# Substitutions in a minibinder against VNG_1115H

The starting design is a 71-residue helical minibinder that lays its second and third helices against strands and loops of its target, the probable S-adenosyl-L-methionine-binding protein VNG_1115H from Halobacterium salinarum.

Target sequence: MYATPIGYADTRFETAADAPRQGVETPYAANVQVYESFRGGLVGLEPDDRVVVVWWADDADRDVLAVRDGDRGVFTTRSPARPNPVCITPCELLAVDAADGTLAIRGVDMAHGSPVLDLKPALD

Starting design: QDYSKYLSSLLFKLENHSESNGGPADILRAYLRAQREVQASGFSRAEKDRMHDALFDQFVEDLEAYRRANQ

Predicted complex (target, then binder):
Amino acid sequence: MYATPIGYADTRFETAADAPRQGVETPYAANVQVYESFRGGLVGLEPDDRVVVVWWADDADRDVLAVRDGDRGVFTTRSPARPNPVCITPCELLAVDAADGTLAIRGVDMAHGSPVLDLKPALD
Amino acid sequence: QDYSKYLSSLLFKLENHSESNGGPADILRAYLRAQREVQASGFSRAEKDRMHDALFDQFVEDLEAYRRANQ
């Protein structure tokens, strides 16, 4: 089993170290670029909705199971340093160009080029 | 070299594009085109970041103006 990226994040952060620790700290502008073969999945996506960006942290340390010298397990955190660096960032959706596969969003916390695995409507 | 004149020109193009014709997708395309132009420019990183932010603010205004006009 493996996941195929549906696109990538187009952000101003050259590396993970440049990105904010949480997307809500500063509402930076960004885009998601969806690859052509997946653009059919954008039908009906409306700009007034919040969108959850599910993405992969390429630079994360995957050998982490505990934090704070063993006080807590990694699964009690949202740290990208974990066995499978699947990350979830709720973003404001400002505009969609379904033909070109581009979503204008705000509130990102990932490096430019980060693989996007999925997009979901926010449940809140 | 002239940061203010360069940025004003880009903002003017965005505003005029949104007023002449186009829905949210056209507004987005114009915004993305301006962002790419800034990225390719010879300005400093700090200057580019400020320009990107100014263009984003204009883009949000253009989207809001569109929604009001089509309510």

On helix 2, binder Ala25, Leu28 and Leu32 cover a patch formed by target Ala95, Asp97 and Thr102, while binder Arg29 pairs with target Asp97 and Asp100. On helix 3, Phe56, Phe59 and Leu63 gather around target Leu94, and binder Arg45 and Asp53 form salt bridges to target Glu14 and Arg12, respectively.

All structures and binding effects here are computed, not measured. Each variant is compared with its parent, the best design up to that point.

## 1. Tyr31Phe

Tyr31Phe is predicted to diminish binding, so the parent stays. The helix 2 tyrosine only grazes target Ala29, yet without its hydroxyl the binder cannot be placed reliably. That faint contact does not explain the loss.

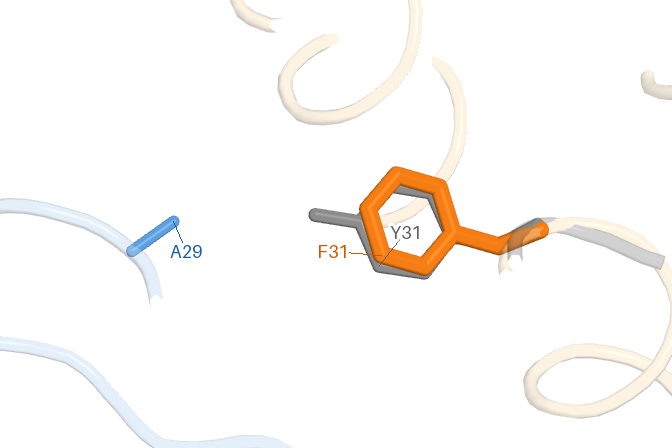
Tyr31Phe is shown with the old side chain in gray, the new one in orange and target Ala29 in blue. In every panel, a dashed line is a polar contact in that particular model; the text counts only contacts that most of the models share.

## 2. Arg45Lys/Phe56Met

Predicted affinity is about the same with Arg45Lys/Phe56Met, and the pair is not kept. On helix 3, Lys45 trades the salt bridge to target Glu14 for a hydrogen bond to the target Arg12 backbone. Met56 touches target Ala29, Leu94 and Arg106, as phenylalanine does. The substitutions could both be neutral, or they could cancel.

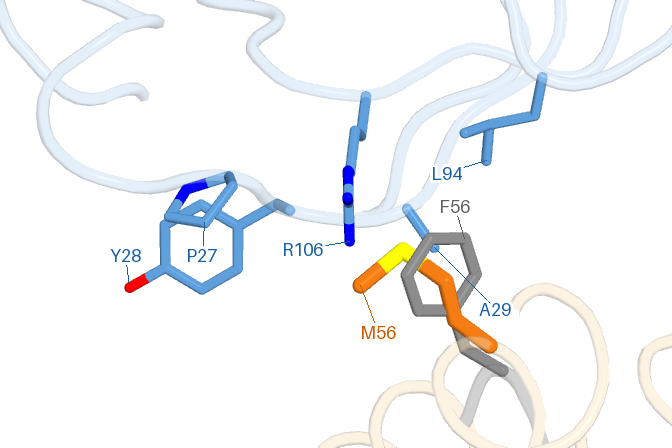
Phe56Met is shown with target Ala29, Leu94 and Arg106.

## 3. Arg45Lys

Arg45Lys alone gives a predicted gain and becomes the parent. Lysine gives up arginine's salt bridge but still rests against target Glu14, and it hydrogen-bonds to the target Arg12 backbone. The shorter side chain may fit this loop better. By comparison, Phe56Met appears to offset the gain in variant 2, perhaps because a flexible chain packs less well than a ring.

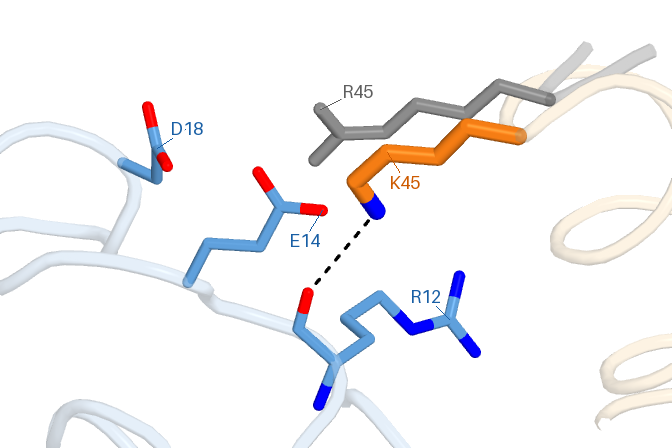
Arg45Lys is shown near target Arg12, Glu14 and Asp18.

## 4. Leu55Val

Leu55Val is expected to reduce affinity and is dropped. Neither residue at this helix 3 position contacts the target consistently, but binder Lys45 moves to target Asp18 and binder Leu28 loses target Val96. The effect is probably indirect, since the smaller, beta-branched valine may support the helix less well.

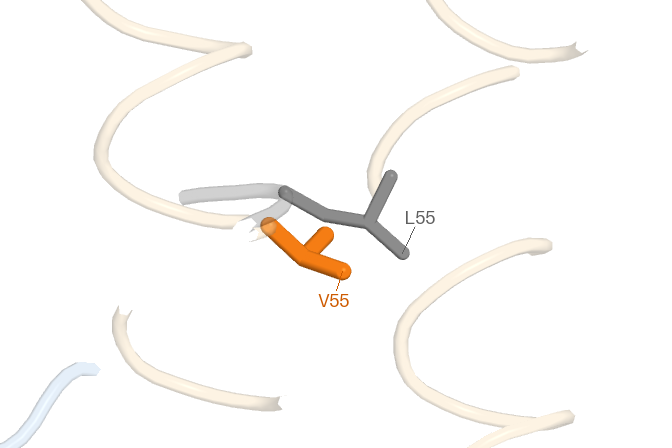
Leu55Val is shown with no target residue close enough to draw.

## 5. Arg29Tyr/Arg67Tyr

Arg29Tyr/Arg67Tyr brings a large predicted loss, and both arginines stay. In the parent, Arg29 bridges target Asp97 and Asp100, while Arg67, late in helix 3, hydrogen-bonds to the target Leu94 backbone. The variant has no dependable binding pose. Removing a positive charge beside two carboxylates is a plausible cause, but the substitutions are not separated.

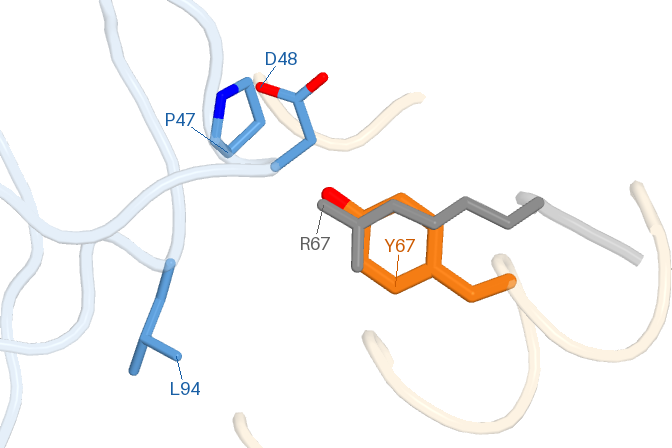
Arg67Tyr is shown with target Pro47, Asp48 and Leu94.

## 6. Leu32Val

With Leu32Val, predicted affinity is higher, and this variant becomes the parent. Leucine sits against target Thr102, whereas valine only brushes Thr102 and Asn31. Elsewhere, binder Arg36 and Asp49 gain salt bridges to target Asp10 and Arg12, although Lys45 lets go of target Arg12 and Glu14. Less bulk on helix 2 may let the binder settle into better charge pairing.

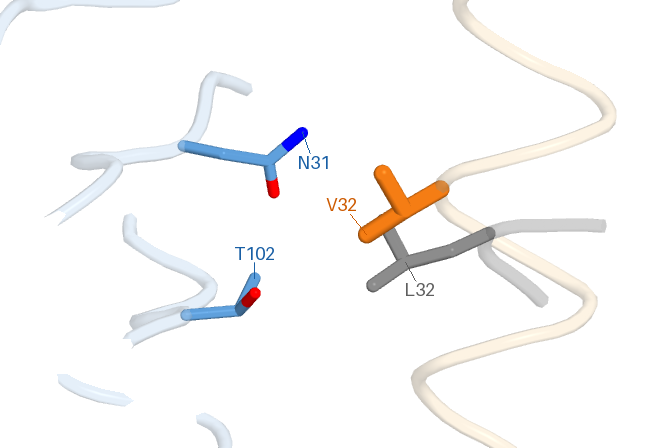
Leu32Val is shown beside target Asn31 and Thr102.

## 7. Leu28Ile

Leu28Ile leaves predicted affinity essentially unchanged, so leucine stays. Isoleucine keeps target Ala95, Asp97 and Thr102 but loses Val96, while binder Lys48 gains a salt bridge to target Glu14. The patch seems to accept either hydrophobic shape.

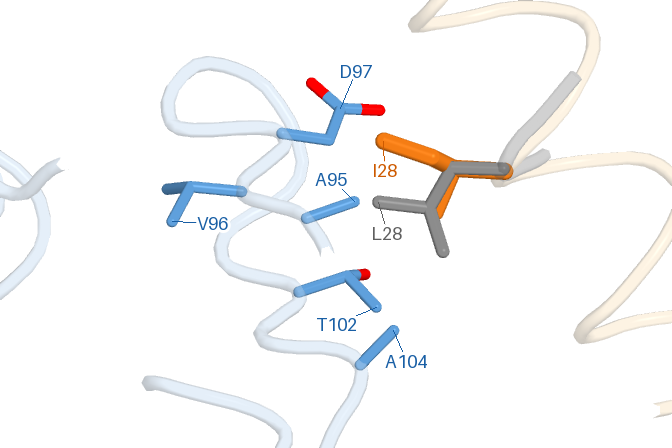
Leu28Ile is shown with target Ala95, Val96, Asp97 and Thr102.

## 8. Arg67Ser

Arg67Ser makes no clear difference to predicted binding and is not adopted. In this parent, the arginine only skims target Pro47, Asp48 and Leu94, and serine makes no lasting contact. Arg67 thus looks dispensable, which points toward Arg29Tyr in variant 5, though a bulky tyrosine at 67 could carry its own cost.

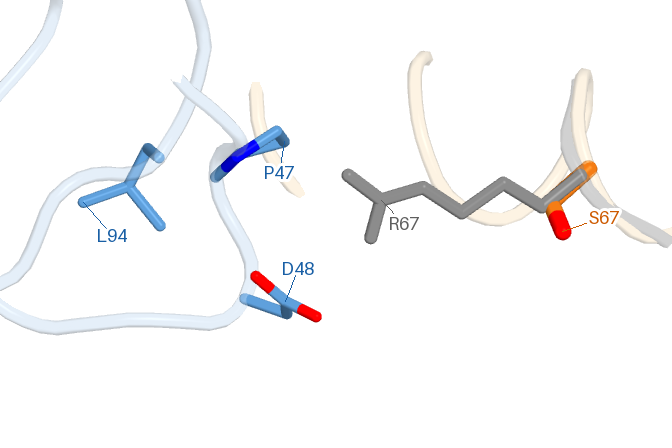
Arg67Ser is shown near target Pro47, Asp48 and Leu94.

## 9. Leu14Met/His52Tyr

Leu14Met/His52Tyr is predicted to boost binding, and both substitutions are carried forward. Position 14, on helix 1, has no stable target contact before or after. On helix 3, Tyr52 lies against target Arg12 as histidine does. Binder Asp49 adds a backbone hydrogen bond to that arginine, and binder Gln35 gains a hydrogen bond to target Asn31. A larger ring may support the arginine better, but neither substitution can be credited alone.

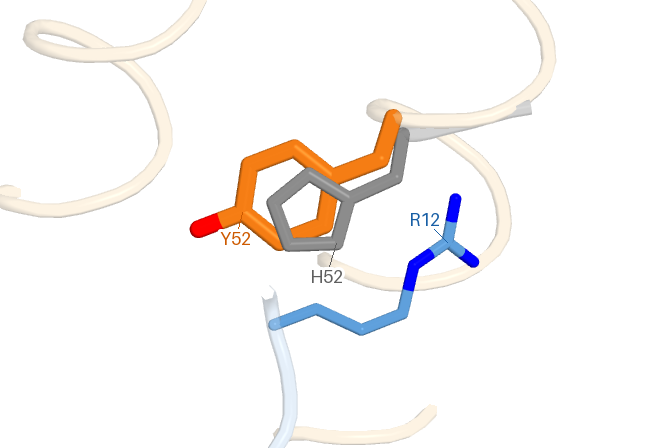
His52Tyr is shown beside target Arg12.

## 10. Asp26Gly/Gln35Ser

Predicted affinity is lower for Asp26Gly/Gln35Ser, so the parent stands. Serine, apparently too short, loses glutamine's hydrogen bond to target Asn31. Position 26 holds no regular target contact either way, but glycine could loosen helix 2. Either change may be responsible.

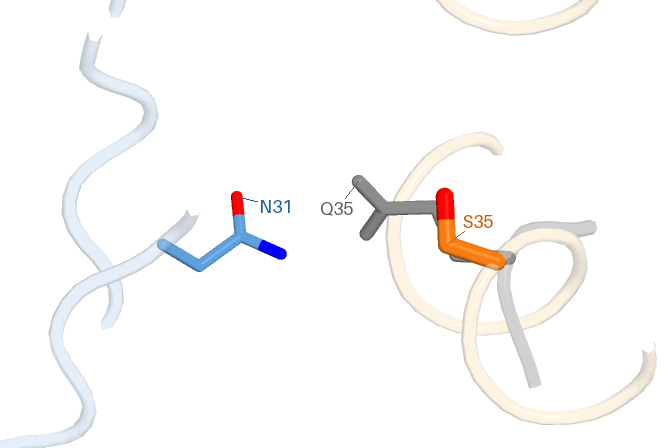
Gln35Ser is shown with target Asn31.

## 11. Tyr31Phe

On the current parent, Tyr31Phe produces a large predicted loss and is rejected. Tyrosine lightly touches target Ala29, Asn31 and Ala104, while phenylalanine grazes only Asn31. The salt bridges from binder Arg36 and Lys45 to target Asp10 and Asp18 also disappear. Losses on two backgrounds suggest that the hydroxyl helps position the binder, although no hydrogen bond to the target accounts for it.

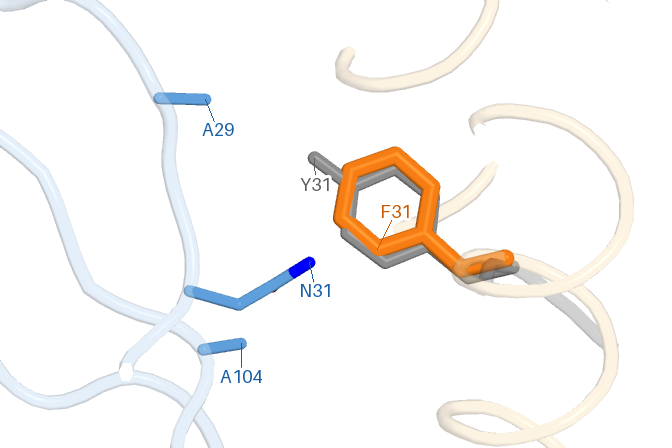
Tyr31Phe is shown with target Ala29, Asn31 and Ala104.

## 12. Ala25Asn/Leu28Met

Ala25Asn/Leu28Met is expected to leave affinity about level and is not kept. Asn25 touches target Asp97 as alanine does, and Met28 exchanges target Val96 for Ala104. The salt bridges to target Asp10 and Asp18 break here too, so their loss alone probably does not explain variant 11.

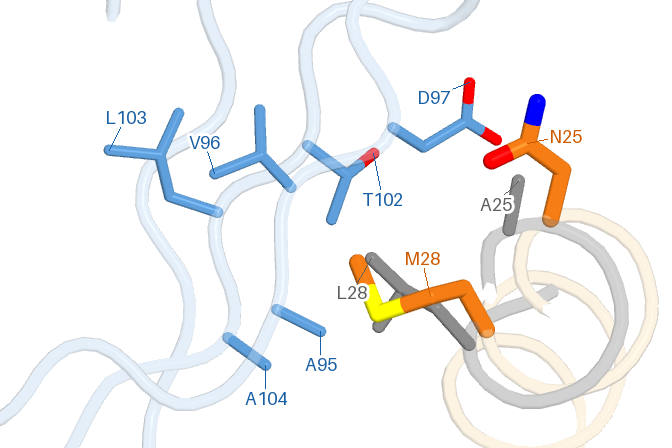
Ala25Asn/Leu28Met is shown with target Ala95, Val96, Asp97, Thr102 and Ala104.

## 13. Leu28Thr/Lys45His

Leu28Thr/Lys45His is predicted to diminish binding sharply and is discarded. The smaller, more polar Thr28 keeps target Asp97 and Thr102 but loses the nonpolar Ala95 and Val96. His45, likely uncharged, leans on target Glu14 in place of lysine's salt bridge to Asp18. Poorer packing and lost charge may both contribute.

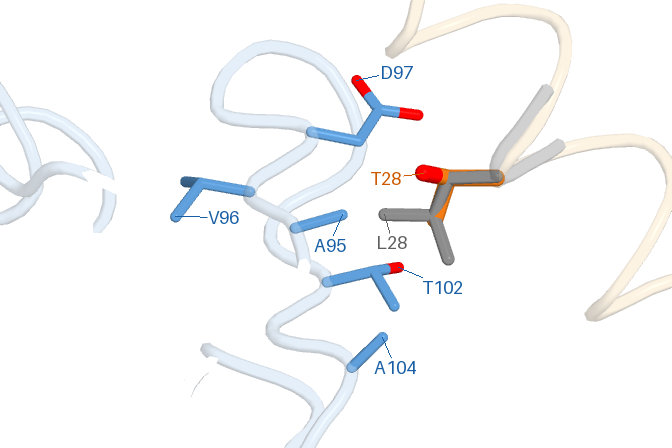
Leu28Thr is shown near target Ala95, Val96, Asp97 and Thr102.

## 14. Leu10Val

Predicted binding holds steady with Leu10Val, and the parent is retained. Neither side chain at this helix 1 position engages the target persistently. Binder Lys45 again loses its bridge to target Asp18 without evident cost.

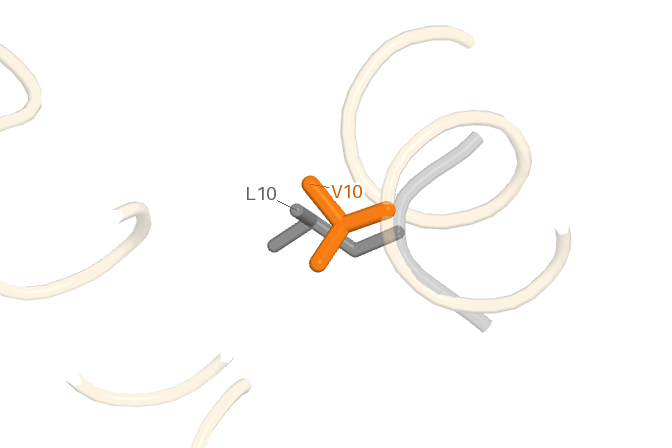
Leu10Val is shown with no target residue within drawing range.

## 15. Asp49Asn

Asp49Asn yields neither a clear predicted gain nor a loss, so aspartate stays. Asparagine gives up the salt bridge to target Arg12 but keeps the backbone hydrogen bond. The charge may be redundant because binder Asp53 also pairs with that arginine.

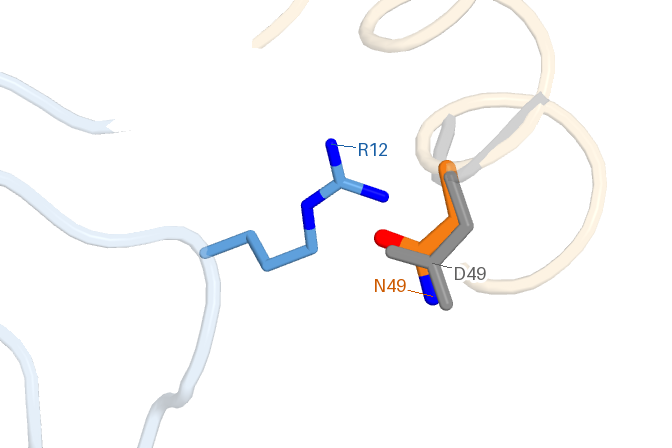
Asp49Asn is shown beside target Arg12.

## The final design and what the target favors

The best design is variant 9, which carries Leu14Met/Leu32Val/Arg45Lys/His52Tyr. Its predicted affinity is far higher than the starting design's, and its interface is modelled with confidence.

Final design: QDYSKYLSSLLFKMENHSESNGGPADILRAYVRAQREVQASGFSKAEKDRMYDALFDQFVEDLEAYRRANQ

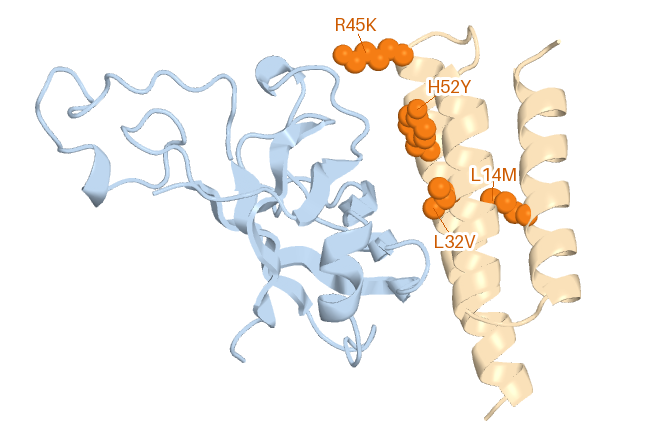
The final complex is shown with the target in pale blue, the binder in pale orange and side chains that differ from the start as orange spheres.

The predictions favor a hydrophobic center over the target's strands. Binder position 28 takes leucine, with isoleucine or methionine apparently tolerated. Phe56 covers target Ala29, Leu94 and Arg106 and seems preferable to methionine, while Phe59, never varied, meets target Ala104. Position 32 does better with valine than leucine, and position 31 favors tyrosine despite its light contacts.

Around that center, the modelled interface is polar. Binder Arg29, Arg36 and Lys45 face target aspartates, Gln35 reaches target Asn31, and Asp49, Tyr52 and Asp53 surround target Arg12, though position 49 need not be charged.

The predictions argue against removing the Tyr31 hydroxyl or shortening Leu55 to valine. With less certainty, because these changes come in pairs, they also disfavor neutralizing positions 29 or 45, placing small polar residues at 28 or 35, and putting glycine at 26.